Editing a nanobody against a DUF559 domain-containing protein

The target was a DUF559 domain-containing protein, and the sequence used here may represent just one domain of it. The site comprised a loop and the helix end leading into it, a neighbouring loop, and part of the C-terminal helix. The binder was a 126-residue nanobody. Every structure and every effect on binding described here was computed, not measured.

Target sequence: MRDDPFKQNTPHQLLVKSWIENAGIGTILEEDFGKYVVDIYIPDLLLGIEIDGPYHLKKRDRLRDGYLKESFGIDIWRISDKDIKVSYRGELIDRIMARVKEME

Starting nanobody sequence: QVQLQESGGGLVQAGGSLRLSCAASGNTFNIDIMGWYRQAPGKERELVASILRNGFPYYADSVKGRFTISRDNAKNTVYLQMNSLKPEDTAVYYCAAAPKSPSIFLAFIRGENPYWGQGTQVTVSS

This is the structural model for those sequences.
Amino acid sequence: MRDDPFKQNTPHQLLVKSWIENAGIGTILEEDFGKYVVDIYIPDLLLGIEIDGPYHLKKRDRLRDGYLKESFGIDIWRISDKDIKVSYRGELIDRIMARVKEME
Amino acid sequence: QVQLQESGGGLVQAGGSLRLSCAASGNTFNIDIMGWYRQAPGKERELVASILRNGFPYYADSVKGRFTISRDNAKNTVYLQMNSLKPEDTAVYYCAAAPKSPSIFLAFIRGENPYWGQGTQVTVSS
Repeated sequence: MRDDPFKQNTPHQLLVKSWIENAGIGTILEEDFGKYVVDIYIPDLLLGIEIDGPYHLKKRDRLRDGYLKESFGIDIWRISDKDIKVSYRGELIDRIMARVKEME
Repeated sequence: QVQLQESGGGLVQAGGSLRLSCAASGNTFNIDIMGWYRQAPGKERELVASILRNGFPYYADSVKGRFTISRDNAKNTVYLQMNSLKPEDTAVYYCAAAPKSPSIFLAFIRGENPYWGQGTQVTVSS
């Protein structure tokens, strides 16, 4: 269980969590779904947000996302850690609000 | 228990402006979200705007850019500045509020708020 991938994502996880919670939407960090742990989980939206570091392997995304969808009904959105900056906050919140409207 | 009192409604010509106010009284310590719904005749009540205690606002697409929500936490009062009013903005406007919870915004937009005002009429004539 590596510190570098975990530590590299932890500050960005906290930042993204704060953006979402400051909009009044509850989140859970590092929620365990059996084979996989989801970086940021939004229970009310059945939505996981994954923060991908520089060593991310896209091939494993399909297996991971398929398992989470089939077993738990959870959709996964992926954000590159290099894209996580203040200018991205608005885009992410707008996307989340669009998801909220679709599920209403 | 919390009481909400709206004011500022009335009759205005299209293109005009109105400012609604809603003051909360009673046990208001835990109120986190305040906002406005509206209901036009023959239509379902719809969310117009909301604002968290931290100042984060939300606007329905139909009013974004024309309406501004703000609040004064010291007075437990929320305001809705309505500019560039259109006849389709005609409705009874209801103040709503809810105490803090983990997903307070999602609870609010679902309309399951514990506190509602009595409503104030806004009529926009062409």

Numbering runs sequentially along each chain rather than following an antibody scheme. In the starting model, CDR3 residues Pro102 to Phe105 hydrogen-bonded to the backbone of the target's Gly24–Gly26 loop, and the binder's Ser103 also reached target Asp44. Binder Phe105 and Leu106 lay against a largely hydrophobic patch that included target Ile25, Met97 and Val100. From CDR2, Leu52 and Phe56 covered target Ala23, Asn54 bonded to the backbone of target Asn22, and Tyr58 rested on target Met97. Framework Asp61 formed a salt bridge with target Lys101.

Each variant carried one edit to the binder and was compared with the baseline, the best design up to that point.

1. In silico, the p.Pro102Ile variant's affinity declined sharply relative to the baseline. Pro102, in CDR3, had shared a main-chain hydrogen bond with target Gly26, and with isoleucine the complex could not be modelled reliably. A side chain that branches right beside the backbone may be awkward here, though the contacts did not establish a cause.

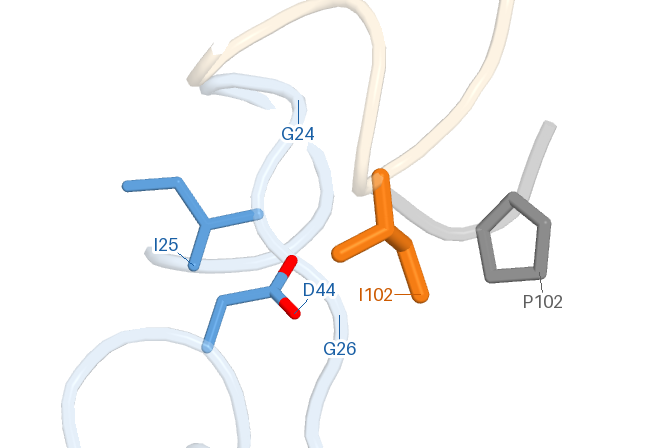
The p.Pro102Ile edit near target Gly24, Ile25, Gly26 and Asp44, with the old side chain in gray, the new one in orange and target residues in blue. In every panel, a dashed line is a polar contact in that particular model; some don't hold up in repeat predictions, and the text doesn't count them.

2. The predicted outcome of p.Asn54Gln for engagement of the target was a loss. Glutamine kept this CDR2 position's hydrogen bond to the backbone of target Asn22, and binder Phe56 picked up a contact with the same residue. The contacts therefore did not explain the decline. Possibly the longer, more flexible side chain paid more to hold its amide in place.

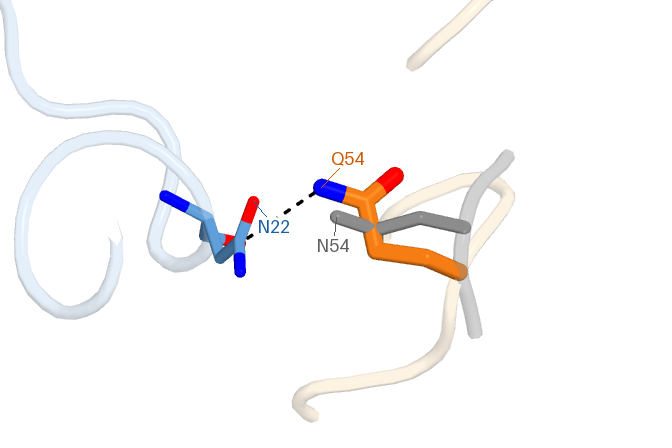
The p.Asn54Gln edit beside target Asn22.

3. The p.Ser103Asn edit likely left complex formation about unchanged. Like serine, asparagine at this CDR3 position hydrogen-bonded to target Asp44 and the backbone of target Gly26, while binder Phe56 gained a contact with target Ile93. One small polar residue could apparently stand in for another, but with no clear advantage the baseline kept its serine.

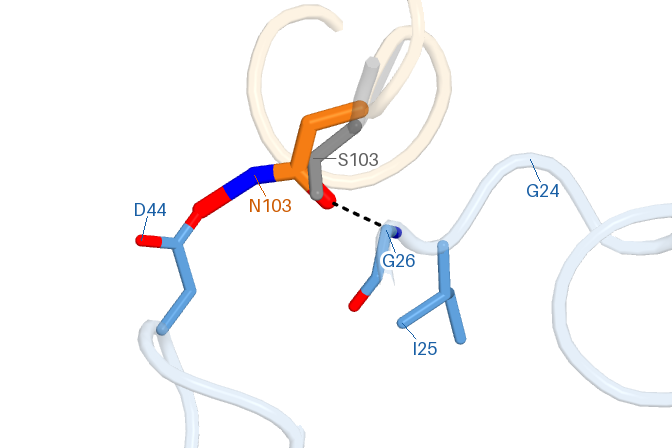
The p.Ser103Asn edit with target Gly24, Ile25, Gly26 and Asp44.

4. Computed affinity fell steeply with p.Tyr58Leu. The CDR2 tyrosine had lain against target Met97, whereas the leucine variant yielded no trustworthy binding mode. Methionine associates well with aromatic rings, and the shorter, aliphatic leucine may have lacked the reach or the flat face to do the same job.

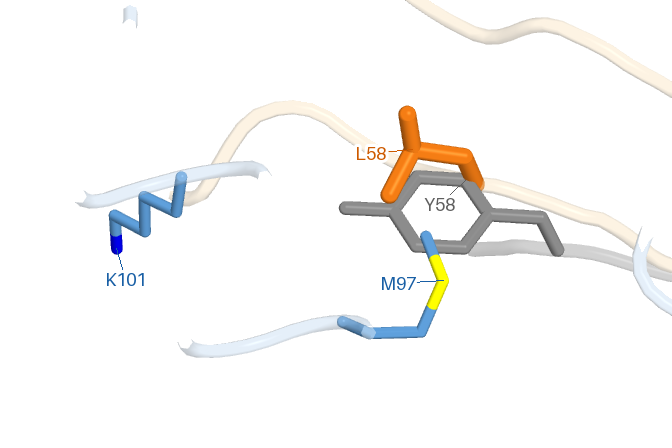
The p.Tyr58Leu edit near target Met97 and Lys101.

5. For p.Ser103Tyr, the modelled result was a large loss of engagement. Serine had bridged the target's Gly26 backbone and Asp44, but with tyrosine the nanobody's placement became uncertain. Tyrosine also carries a hydroxyl, though at the far end of a bulky ring. Since asparagine was tolerated, this position probably needed a compact side chain with its polar group close to the main chain.

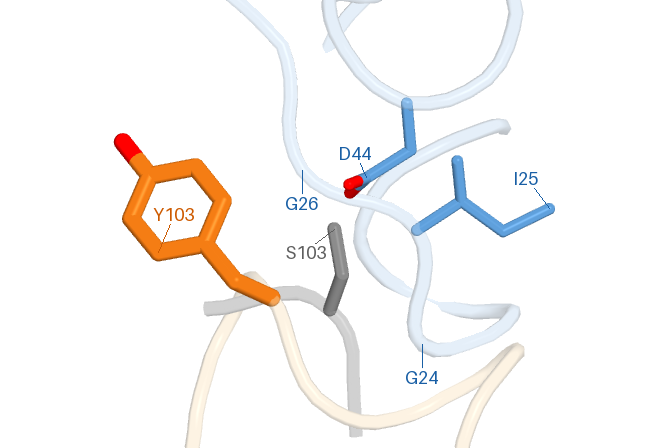
The p.Ser103Tyr variant laid onto the earlier design's pose, with target Gly24, Ile25, Gly26 and Asp44.

6. The p.Leu52Phe edit was predicted to strongly disfavor complex formation. Leu52, in CDR2, had sat against target Ala23, and no dependable arrangement of the chains emerged with phenylalanine. Alanine's small side chain lets a partner approach closely, so a larger, rigid ring may have been more than this spot could hold.

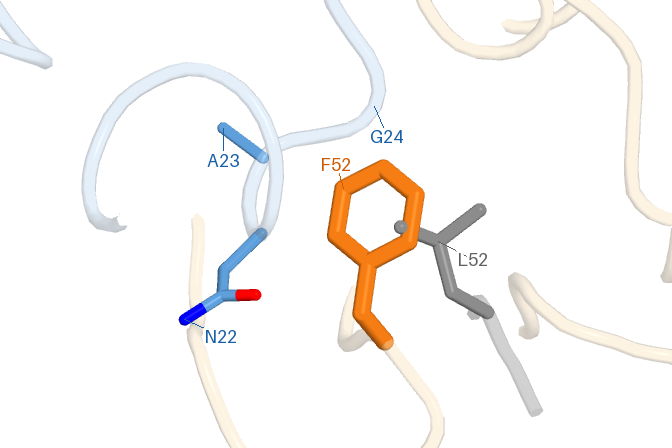
The p.Leu52Phe edit near target Asn22, Ala23 and Gly24.

7. The p.Pro102Arg variant's predicted affinity dropped far below that of the baseline. The main-chain bond to target Gly26 survived, and new contacts appeared between binder Ile104 and target Gly24 and between binder Leu106 and target Leu45. None of this accounted for the drop. Arginine formed no salt bridge with the nearby target Asp44, so it may have brought an unpaired charge to the interface.

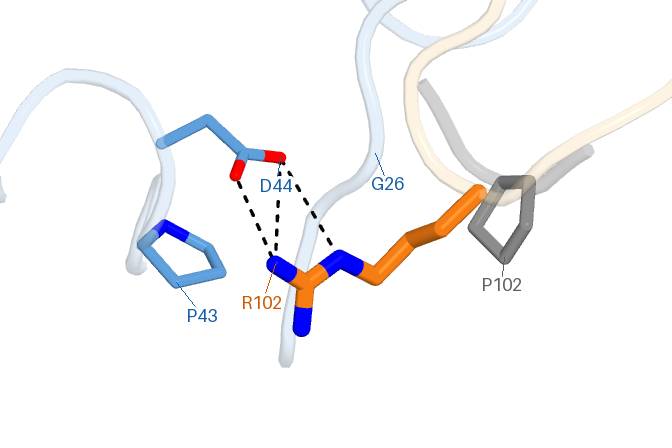
The p.Pro102Arg edit with target Gly26, Pro43 and Asp44.

8. The computed effect of p.Ile104Phe on target engagement was a heavy loss. Ile104, in CDR3, had met target Gly24 through a main-chain hydrogen bond, and the phenylalanine variant could not be placed with confidence. That bond needs no particular side chain, but it does need the backbones to lie close together, which added bulk may have prevented.

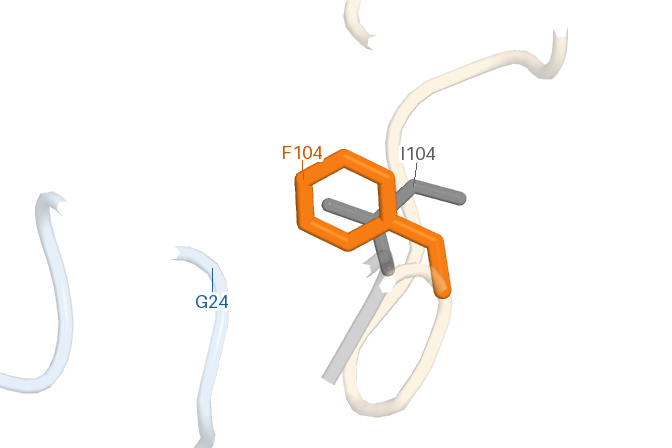
The p.Ile104Phe edit beside target Gly24.

9. Complex formation was likely much less favorable with p.Asn54Ser. Where asparagine had hydrogen-bonded to the backbone of target Asn22, serine only grazed that residue. Its hydroxyl was perhaps too short a substitute for the amide. Together with the glutamine result, this suggested that polarity alone was not enough at position 54.

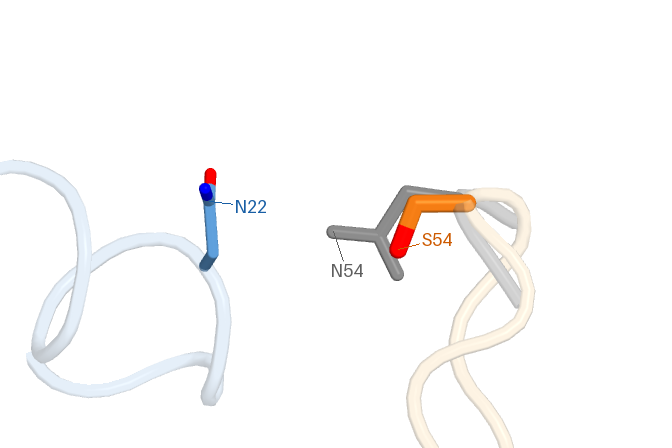
The p.Asn54Ser edit beside target Asn22.

10. In the calculations, affinity declined greatly with p.Phe105Trp. This CDR3 phenylalanine had bonded through its main chain to target Gly24 while nestling against target Gly24, Ile25 and Met97. Tryptophan left the binding mode unresolved. It preserved the aromatic character, so the larger indole had plausibly outgrown the space between the target's loop and helix.

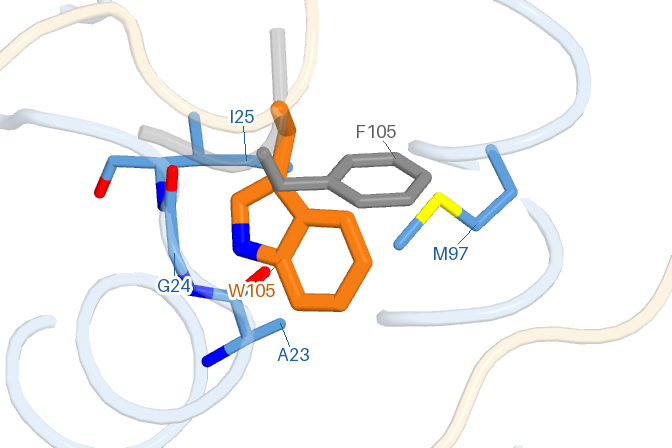
The p.Phe105Trp variant laid onto the earlier design's pose, with target Ala23, Gly24, Ile25 and Met97.

11. The expected outcome of p.Leu106Glu was a major loss of engagement. Leu106, in CDR3, had been in contact with target Ile25, Asp44 and Val100, and the glutamate variant gave no credible model of the complex. A carboxylate would be costly to bury against those hydrocarbon side chains, and target Asp44 would probably repel it as well.

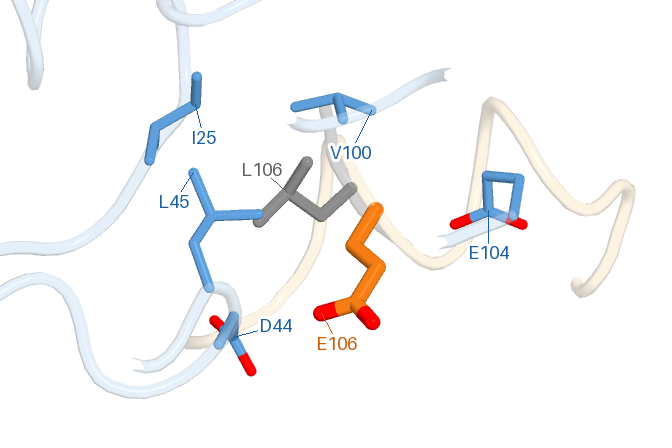
The p.Leu106Glu variant laid onto the earlier design's pose, with target Ile25, Asp44, Leu45, Val100 and Glu104.

12. The p.Asn54Phe edit likely worked strongly against complex formation. Asparagine's link to the backbone of target Asn22 gave way to a complex whose geometry was uncertain. A phenyl ring cannot make the amide's hydrogen bond, and it may also have crowded the end of the target's helix.

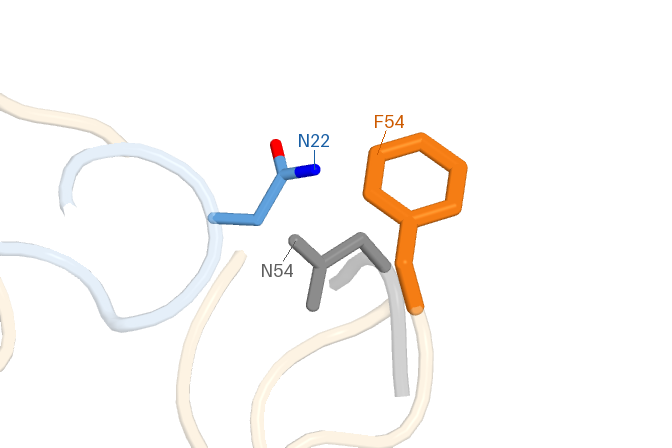
The p.Asn54Phe edit beside target Asn22.

13. In silico, the p.Ile104Val variant's affinity improved over the baseline. Valine preserved the main-chain bond to target Gly24, and the new contacts appeared over in CDR2, where Phe56 now touched target Ile93 and Met97. Trimming a methyl group may have let the nanobody settle more snugly, a reading consistent with the poor result for the bulkier phenylalanine. This variant became the baseline.

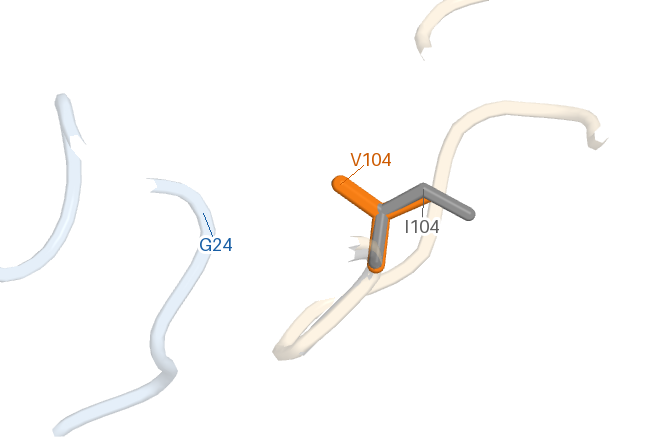
The p.Ile104Val edit beside target Gly24.

14. On the new baseline, p.Asn54Gly brought a predicted loss of engagement. The hydrogen bond to the backbone of target Asn22 disappeared, and glycine kept no persistent contact with the target. The decline was milder than serine's had been on the earlier baseline, so the missing bond could not explain every result here. Asparagine may also have suited the shape of the CDR2 turn, and it was retained.

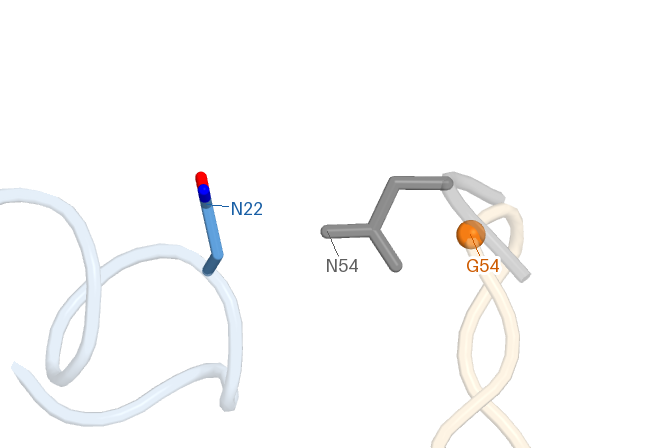
The p.Asn54Gly edit beside target Asn22.

15. By prediction, p.Phe105Ile heavily disfavored complex formation. Isoleucine kept the main-chain bond to target Gly24 and still lay against Gly24 and Ile25, but it no longer reached target Met97. Elsewhere in the binder, Phe56 also lost Met97, Leu106 came away from target Ile25, and Arg110 gave up a hydrogen bond to the backbone of target Asp44, although Ser103 gained packing against Asp44. With both a larger and a smaller replacement faring badly, the phenyl ring appeared to be a close fit that also supported the surrounding contacts.

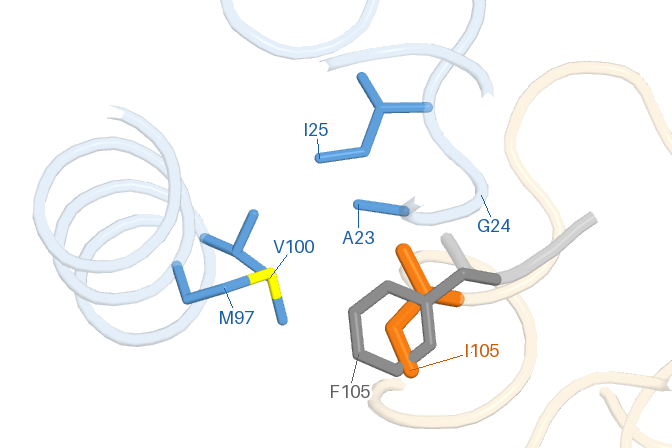
The p.Phe105Ile edit with target Ala23, Gly24, Ile25, Met97 and Val100.

16. Modelled affinity rose above the baseline with p.Pro102Phe. Phenylalanine retained proline's main-chain bond to target Gly26 and added side-chain packing across target Gly26, Thr27, Ile28 and Pro43. Binder Ser103 gained a contact with target Ile25, while binder Tyr58 lost one with target Lys101. A broad, uncharged ring seemed able to cover this surface in a way that branched isoleucine and charged arginine had not. The edit was kept alongside Val104.

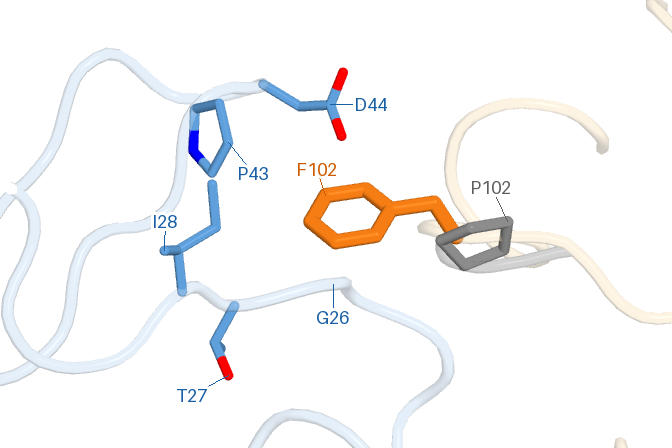
The p.Pro102Phe edit with target Gly26, Thr27, Ile28, Pro43 and Asp44.

The best design overall was p.Pro102Phe/p.Ile104Val. It was predicted to bind far better than the starting nanobody, and its interface was modelled with confidence. The CDR3 backbone bonds remained in that model, while binder Leu106 also reached target Leu45 and binder Arg110 formed a salt bridge with target Asp44.

Final nanobody sequence: QVQLQESGGGLVQAGGSLRLSCAASGNTFNIDIMGWYRQAPGKERELVASILRNGFPYYADSVKGRFTISRDNAKNTVYLQMNSLKPEDTAVYYCAAAPKSFSVFLAFIRGENPYWGQGTQVTVSS

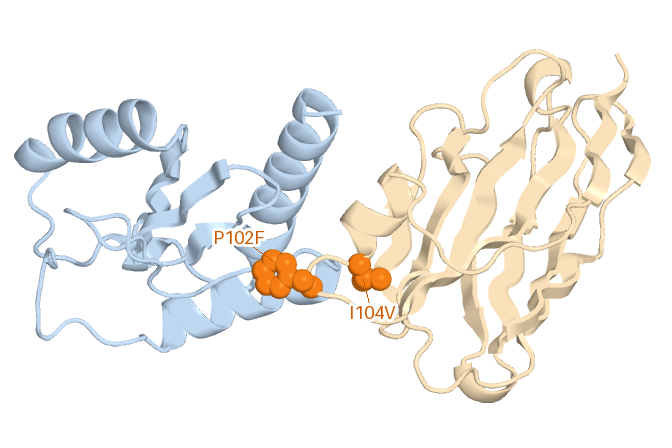
The whole final complex, with the target in pale blue, the binder in pale orange and the side chains that differ from the start as orange spheres.

For this target, the predictions favor a CDR3 whose backbone pairs with target Gly24 and Gly26, flanked by closely fitted side chains. In the binder, that means phenylalanine at 102 to cover target Thr27, Ile28 and Pro43, a small polar residue at 103 for target Asp44, and a compact valine at 104. They also favor phenylalanine at 105 against target Met97 and a hydrophobic leucine at 106 against target Ile25 and Val100. In CDR2 they prefer Leu52 over target Ala23, Asn54 at the Asn22 backbone, and an aromatic Tyr58 on Met97. Binder Phe56, Asp61 and Arg110 also made contacts but were never varied.

The predictions argue against large rings at binder positions 52, 54, 103 and 104, isoleucine or arginine at 102, and a negative charge at 106. They also discourage shortening or lengthening Asn54, swapping the ring at 58 or 105 for an aliphatic side chain, and enlarging the ring at 105.